# Designing an antibody Fv against a Dactylosporangium recombinase

The target is a resolvase/invertase-type recombinase catalytic domain-containing protein from Dactylosporangium.

Target sequence, possibly one domain of the protein: MDANLPPLRAVIYLRQMTHVAECAAHADRHGYDTVDTVHDPDGVLLQELLNRAMLGELDVIVTWDYAGLPHNTVPRVELVEQSR

Starting Fv, with VH and VL each numbered sequentially: VH: QVQLLESGGKLVKPGGSLRLSCAASGFSFRSKPMIWIRQAPGKGLEWISYISKDSSTIIYADSLMGRFTISRDNAKNSLYLQMNSLRTEDTAVYYCARVLVTILTRDETVDIVDHWGQGTLVTVSS VL: DIVMTQSPLSLPVTPGEPASISCRSSQSLLNSNGLNALEWYLQKPGQSPQLLIYLASNRFSGVPDRFSGSGSGTDFTLKISRVEAEDAGVYYCMQTFQKPYTFGGGTKVEIK

Predicted structure:
Amino acid sequence: MDANLPPLRAVIYLRQMTHVAECAAHADRHGYDTVDTVHDPDGVLLQELLNRAMLGELDVIVTWDYAGLPHNTVPRVELVEQSR
Amino acid sequence: QVQLLESGGKLVKPGGSLRLSCAASGFSFRSKPMIWIRQAPGKGLEWISYISKDSSTIIYADSLMGRFTISRDNAKNSLYLQMNSLRTEDTAVYYCARVLVTILTRDETVDIVDHWGQGTLVTVSS
Amino acid sequence: DIVMTQSPLSLPVTPGEPASISCRSSQSLLNSNGLNALEWYLQKPGQSPQLLIYLASNRFSGVPDRFSGSGSGTDFTLKISRVEAEDAGVYYCMQTFQKPYTFGGGTKVEIK
Repeated sequence: MDANLPPLRAVIYLRQMTHVAECAAHADRHGYDTVDTVHDPDGVLLQELLNRAMLGELDVIVTWDYAGLPHNTVPRVELVEQSR
Repeated sequence: QVQLLESGGKLVKPGGSLRLSCAASGFSFRSKPMIWIRQAPGKGLEWISYISKDSSTIIYADSLMGRFTISRDNAKNSLYLQMNSLRTEDTAVYYCARVLVTILTRDETVDIVDHWGQGTLVTVSS
Repeated sequence: DIVMTQSPLSLPVTPGEPASISCRSSQSLLNSNGLNALEWYLQKPGQSPQLLIYLASNRFSGVPDRFSGSGSGTDFTLKISRVEAEDAGVYYCMQTFQKPYTFGGGTKVEIK
């Protein structure tokens, strides 16, 4: 175990903020460094978020459910609703 | 389990100094902004100071007039408040609290403060 | 500074009855994305405050569903549908729209 590795950088992405506290608690339990929390009610910021992931600016997207996220690409996506 | 535990509160004379500590456990302390809030006996709550996770942003309530200094040691999971030139009106229970999440929209922030410590009593009296 | 005004100052309630607490801010707490930067806390006797509601209407984890928050902009309400003995204490609203964060003056709920 290498305790010197930097924590994974997480972005919380939500269309609705109803469950933002649960997403933050999830990130905290996994030891992630939450670098951004994105409120995207219109879905217009999702592609830019995915572009940042492709550029290596984040490691994990934490969200509540399947709100339009691409299946099987890009950074690790964690769905808090189902992990509970 | 999230825990915040303040210590260092005691009786001091006006003009004196005191350092408060807040020990954090059960969460990623280094990833969370932290705040101090105080409550004078029988009174309401007053925010005092804020420190970002890397200490790059530090903000104080204007009423403190530069007499208090917030700091943190992420390696020790500890938050501190150095209080100088203490006055009788500084008598209060002092709480540390964590900011669970900051929601940033353009240049606006919304903070969610979810957990408070037990508090430590500072009494400033002759 | 944003001034937060709570009413009533004191609220005696018979167990099982509803309670309603008002909080008004001197300026809007609604951000450009439609989020209200308002939280509700309960401070039980001899304890530190605990979070009940965030973003004006979202119940924090573990908070019973008899607690609900509503309102937007400058006018906010906390409701308890059926008050229980453990709900006694002082309730505070707080804004995090801007620093300094500011609190309402508190509403003392007593079970009678």

Every structure and binding outcome here is a computer prediction, not a measurement.

## Trial 1

Q: What happens with I to L at position 112 of VH and L to E at position 35 of VL?

A: The design ranks lower than the start, which remains the incumbent. VL L35, in CDR-L1, rests against target M17 and H39. Glutamate hydrogen-bonds to the histidine but leaves the methionine, probably a poor trade of hydrophobic contact for polar contact. VH 112 only grazes target V20 with either side chain.

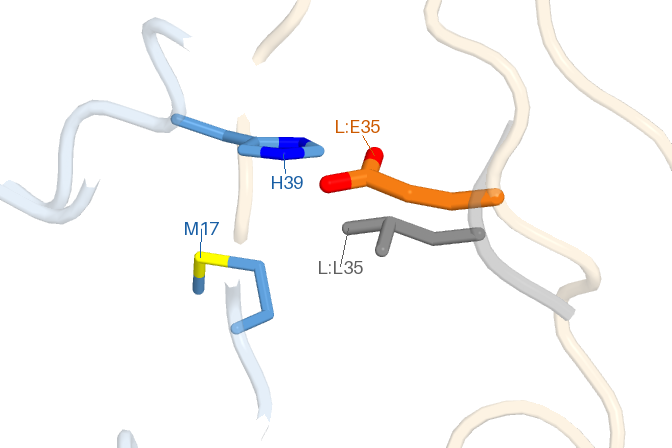
L to E at VL position 35, with the old side chain gray, the new one orange, and target M17 and H39 blue. Here and below, any dashes link polar atoms that lie close in one sampled model; the text goes by what most predictions agree on, which may be fewer bonds.

## Trial 2

Q: What about L to S at VH position 100, with N to D at position 33 and L to K at position 35 of VL?

A: This variant is predicted to bind far worse. In the incumbent, VH L100 covers A21 and A24 on a target helix, VL N33 hydrogen-bonds to the backbone of target H39, and VL L35 lies against target M17 and H39. Making both leucines polar may strip away useful packing, but the variant has no reliable pose in which to check.

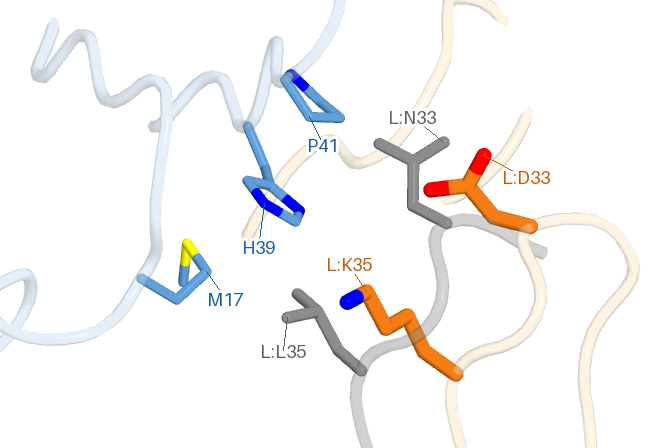
N to D at VL position 33 and L to K at VL position 35, near target M17, H39 and P41.

## Trial 3

Q: How do T to F at VH position 102 and L to F at VL position 35 fare?

A: The calculation disfavors them. VH T102, in CDR-H3, merely brushes target T37, whereas phenylalanine packs against target L14, M17, V20 and T37. VL F35 keeps the leucine's partners. However, the Fv shifts, breaking the salt bridges from VH K32 to target D28 and from VH K53 to target D33. Those losses may outweigh the added packing.

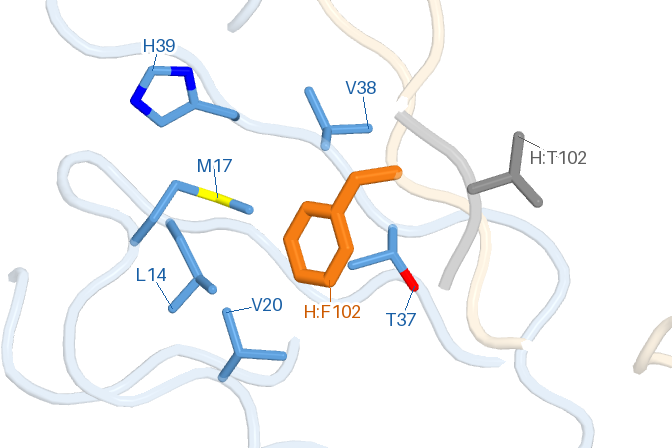
T to F at VH position 102, near target L14, M17, V20 and T37, with the old binder overlaid on the new pose.

## Trial 4

Q: What follows from L to V at position 100 and I to A at position 103, both in VH?

A: The pair ranks lower. Shortening these CDR-H3 side chains takes VH 100 off target A21 and A24, and VH 103 off target M17. In a shifted pose, VH A103 pairs its backbone with target T37 and H39, while VH K32 and K53 lose their salt bridges. The original side chains may help seat the loop.

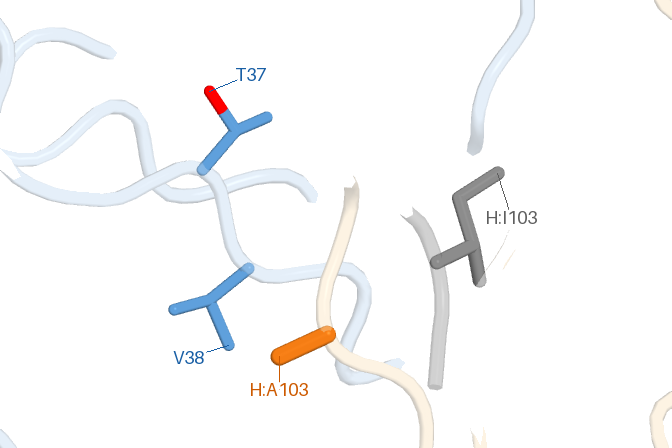
I to A at VH position 103, beside target T37 and V38, with the old binder overlaid on the new pose.

## Trial 5

Q: What is the effect of S to R at VH position 31 and N to Y at VL position 58?

A: Predicted binding is about the same, and the incumbent stays. Where serine made little contact, VH R31 hydrogen-bonds to the backbone of target G31 and Y32. VL Y58 keeps the asparagine's bond to the target M17 backbone and adds packing there. But the pose moves, separating VH R98 from target D28 and VH L100 from target A24. Gains and losses appear to cancel.

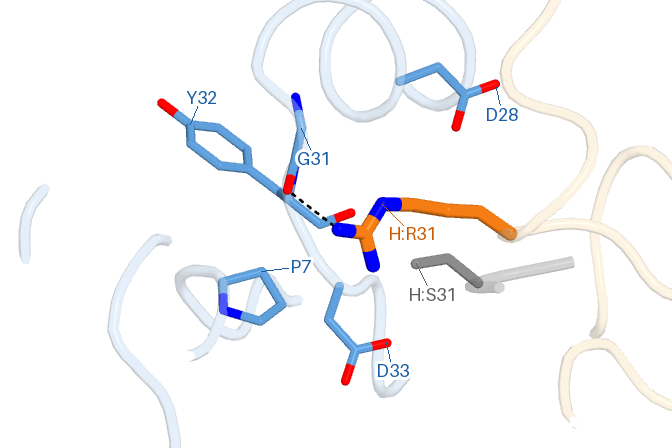
S to R at VH position 31, near target G31, Y32 and D33.

## Trial 6

Q: And S to K at position 31 with L to P at position 100, both in VH?

A: These substitutions are strongly disfavored by the calculation. VH S31 hardly engages the incumbent's target surface, while VH L100 covers target A21 and A24. Proline could both reduce that packing and distort CDR-H3, though without a dependable model of the complex this remains a guess.

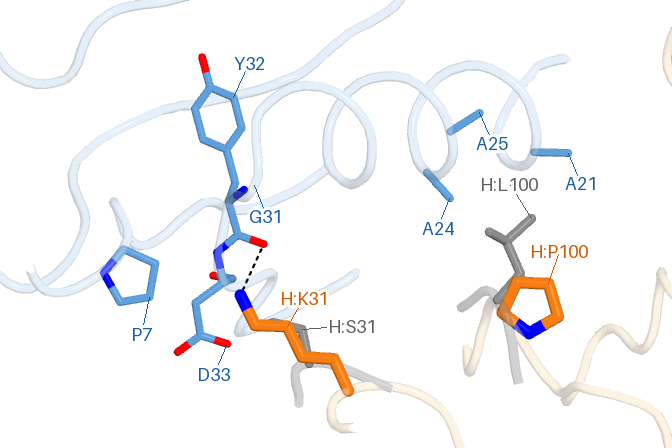
S to K at VH position 31 and L to P at VH position 100, with target A21, A24, Y32 and D33.

## Trial 7

Q: Where do I to A at VH position 103 and Y to W at VL position 54 lead?

A: The design is predicted to bind worse. The framework residue VL Y54 hydrogen-bonds to the backbone of target T18 and A21. Tryptophan, lacking the hydroxyl, only packs against target M17, T18 and V20. VH A103 again trades target M17 for backbone pairing, and the pose shifts with the same salt bridge losses as in trial 4. Either substitution could be responsible.

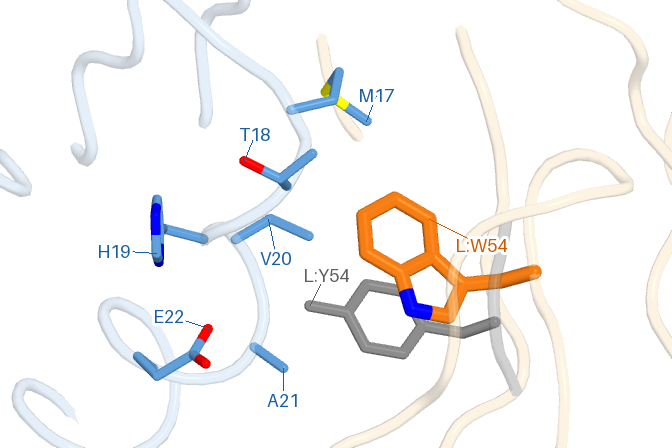
Y to W at VL position 54, beside target M17, T18, V20 and A21.

## Trial 8

Q: What if VH takes R to F at position 30, T to Q at position 102 and I to T at position 103?

A: It ranks lower. VH 30 moves from target P7 to D33, and VH Q102 settles against target T37. VH T103 gives up target M17, hydrogen-bonding instead to target D36 and the backbone of T37 and H39. The Fv shifts, and these new bonds apparently cannot repay the loss of the VH K32 and K53 salt bridges.

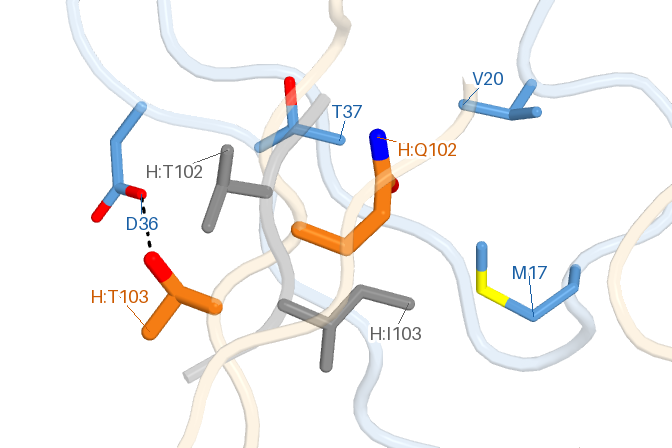
T to Q at VH position 102 and I to T at VH position 103, near target M17, D36 and T37, with the old binder overlaid on the new pose.

## Trial 9

Q: How do K to R at position 53 and L to K at position 104, both in VH, fare?

A: The design is predicted to bind better and becomes the incumbent. VH R53, in CDR-H2, preserves the salt bridge to target D33, and VH R30 now pairs with that aspartate too. VH K104 just grazes target T37, as leucine did. Fuller charge pairing around target D33 is a plausible cause, although neither substitution is tested alone.

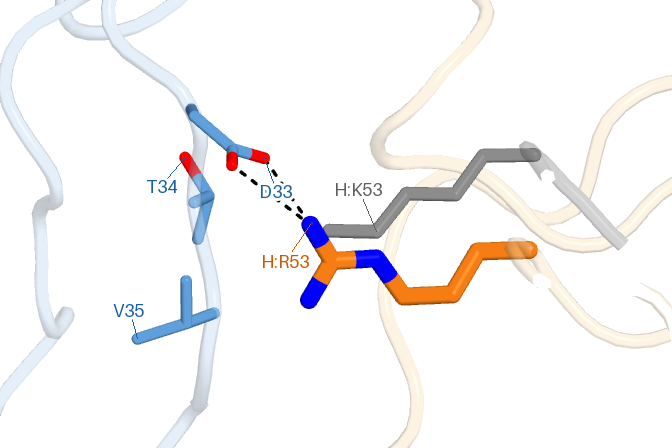
K to R at VH position 53, beside target D33, T34 and V35.

## Trial 10

Q: What comes of S to V at position 28 and E to D at position 108 of VH, plus F to A at VL position 60?

A: The calculation favors the set, and all three carry forward. VH S28 only skims target D28 and Y32 in the incumbent. Valine sets its nonpolar side chain against target G31 and Y32, and its backbone bonds to target D28. Elsewhere, VH I103 and K104 both gain contact with target H39.

VL A60 gives up the phenylalanine's packing on target A21, and VH 108 has no lasting contact before or after. The valine offers the most direct explanation, but its contribution is not isolated.

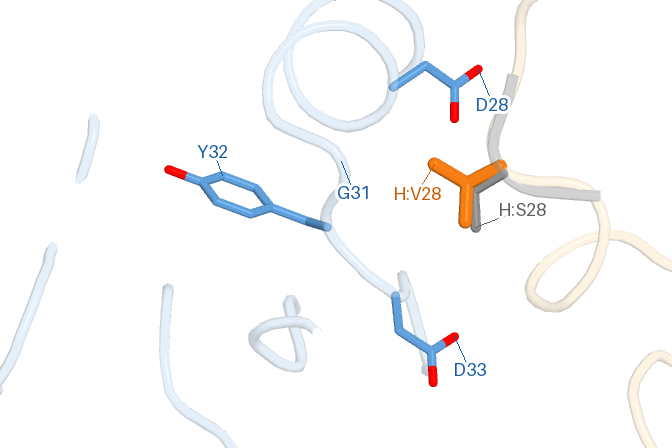
S to V at VH position 28, near target D28, G31 and Y32.

## Trial 11

Q: What about L to F at position 100 and K to L at position 104, both in VH?

A: This ranks lower than the new incumbent. VH F100 keeps target A24, leaves A21, and reaches I12, V20 and T37. VH L104 leans on target H39 without the backbone pairing that lysine had with T37 and H39. The larger ring may be what displaces the Fv, which pulls VH V28 off target G31 and Y32.

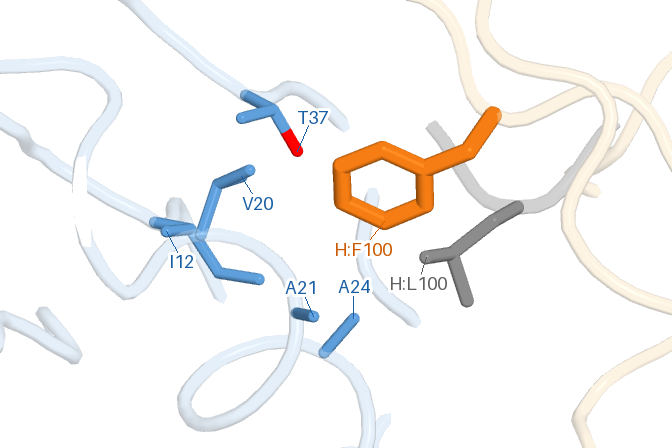
L to F at VH position 100, among target I12, V20, A21, A24 and T37.

## Trial 12

Q: What happens when VL takes L to N at position 35 and N to Q at position 58?

A: The Fv is predicted to bind worse. Like glutamate in trial 1, VL N35 hydrogen-bonds to target H39 but abandons M17, and here VL N33 also loses a hydrogen bond to that histidine. VL 58 makes only glancing contact either way. The repeated pattern suggests that target M17 is best met by a hydrophobic partner.

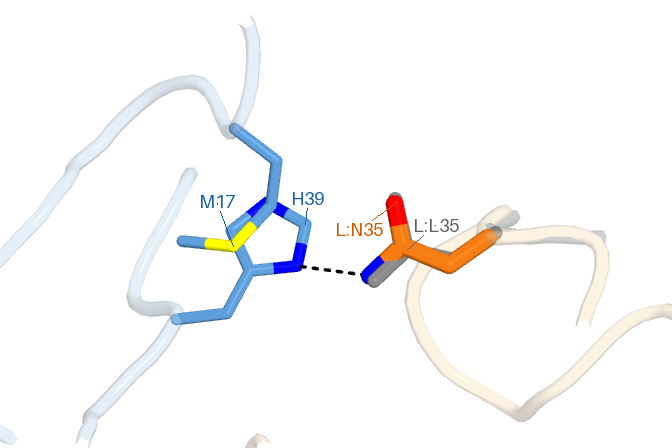
L to N at VL position 35, beside target M17 and H39.

## Trial 13

Q: What is the effect of S to H at position 31 and R to N at position 53, both in VH?

A: The design ranks far lower. Short and neutral, VH N53 loses both the arginine's salt bridge to target D33 and its packing against target V35. VH H31 stays on target D33 and exchanges contact with T34 for a bond to the Y32 backbone. The missing charge pair is the likelier cause, though the histidine may contribute.

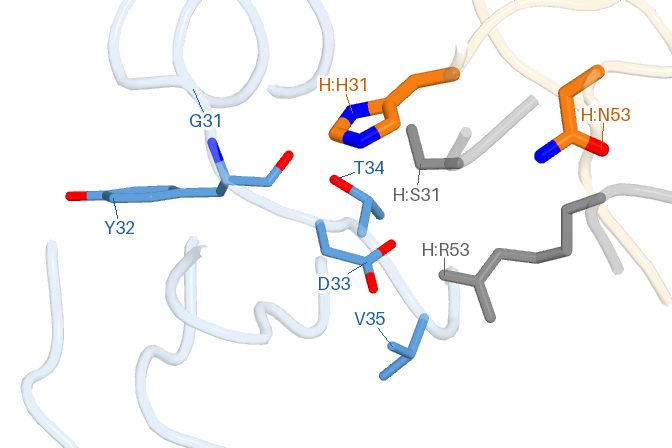
S to H at VH position 31 and R to N at VH position 53, near target Y32, D33, T34 and V35.

## Trial 14

Q: And S to Y at position 31 with I to N at position 103, both in VH?

A: The calculation heavily disfavors this pair. In the incumbent, VH S31 sits against target D33 and T34, and VH I103 against target M17 and H39. Tyrosine might crowd the first site and asparagine might be too polar for the second, but the pose is too uncertain to confirm either idea.

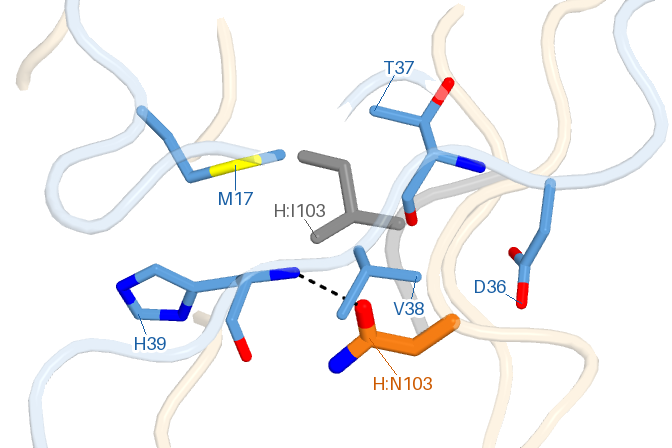
I to N at VH position 103, near target M17, T37 and H39.

## Trial 15

Q: Where do I to V at VH position 112 and N to S at VL position 33 lead?

A: The result ranks higher and takes over as the incumbent. VL S33 still hydrogen-bonds to target H39 and packs against H39 and P41, although the asparagine's bond to the histidine's backbone is gone. VH V112 drops a faint contact with target V20. The contacts do not explain this gain.

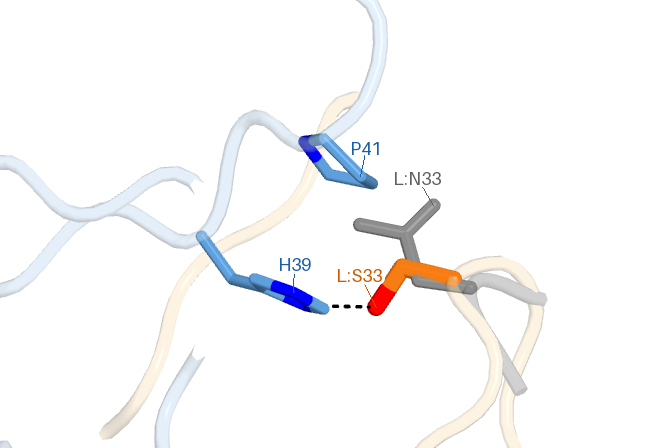
N to S at VL position 33, beside target H39 and P41.

## Trial 16

Q: What follows from R to G at VH position 30 and S to L at VL position 33?

A: This variant is predicted to bind much worse. Glycine removes the salt bridge and packing between VH 30 and target D33. VL L33 still touches target H39, but its side chain cannot hydrogen-bond, and it loses target P41. VH V28 also parts from target D28. Losing polar anchors on both chains probably accounts for the large drop.

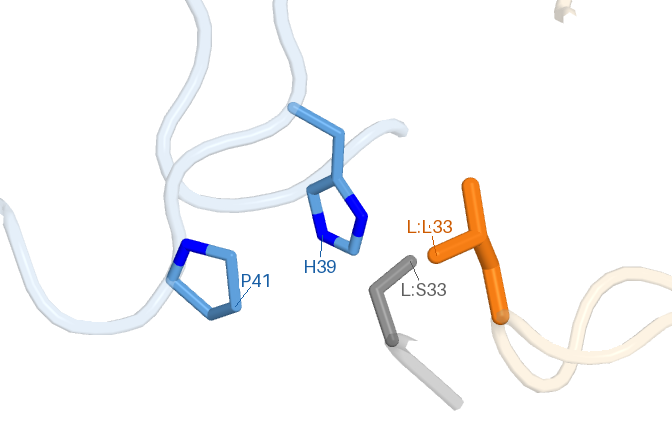
S to L at VL position 33, beside target H39 and P41.

## Trial 17

Q: How do F to L at position 27 and V to I at position 101, both in VH, fare?

A: They rank lower, and the incumbent stands. VH F27 packs against target D28, which the smaller leucine scarcely reaches, and neighbouring VH V28 loses its backbone bond to that residue. VH I101 meets target V20 and T37 just as valine does. This points tentatively to a looser fit of CDR-H1.

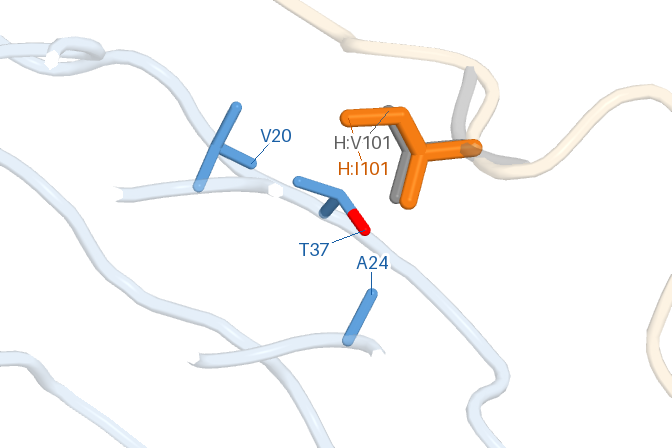
V to I at VH position 101, near target V20, A24 and T37.

## The final design

The best design comes from trial 15 and is predicted to bind far better than the start, with a confidently modelled interface. Its VH carries S to V at position 28, K to R at 53, L to K at 104, E to D at 108 and I to V at 112. Its VL carries N to S at position 33 and F to A at 60.

Final sequence: VH: QVQLLESGGKLVKPGGSLRLSCAASGFVFRSKPMIWIRQAPGKGLEWISYISRDSSTIIYADSLMGRFTISRDNAKNSLYLQMNSLRTEDTAVYYCARVLVTIKTRDDTVDVVDHWGQGTLVTVSS VL: DIVMTQSPLSLPVTPGEPASISCRSSQSLLNSSGLNALEWYLQKPGQSPQLLIYLASNRASGVPDRFSGSGSGTDFTLKISRVEAEDAGVYYCMQTFQKPYTFGGGTKVEIK

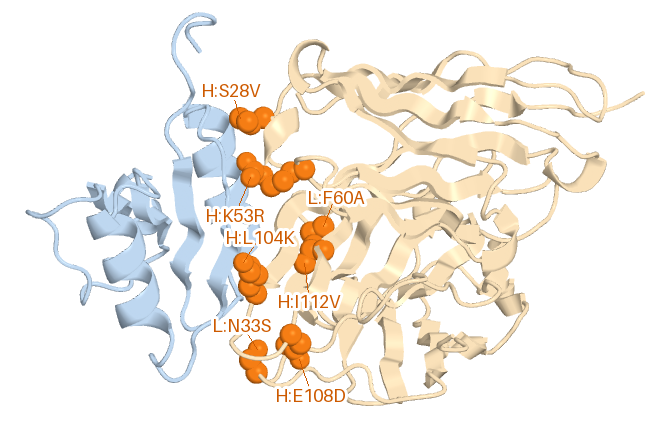
The final complex, with the target pale blue, the binder pale orange, and side chains that differ from the start as orange spheres.

## What this target wants

The predictions favor positive side chains facing the target's aspartates: VH K32 and R98 at target D28, VH R30 and R53 at target D33, and VH K104 at target D36. VH K104 also pairs its backbone with the target strand at T37 and H39.

They also favor medium-sized aliphatic residues on the nonpolar surface: VH L100 on target A21 and A24, VH V101 on target V20 and T37, and VH I103 and VL L35 around target M17 and H39. In CDR-H1, aromatic VH F27, compact V28 and small S31 cover the target from D28 to T34. VL Y54 lies on the target helix, and a small hydrogen-bonding residue at VL 33 suits target H39.

Because substitutions always come in groups, the lesson for any single position is an inference. Still, the calculation disfavors designs that remove the charge at VH 30 or 53, replace VH L100 or I103, or make VL 35 polar. It also argues against extra contacts that come with a shifted Fv and broken salt bridges.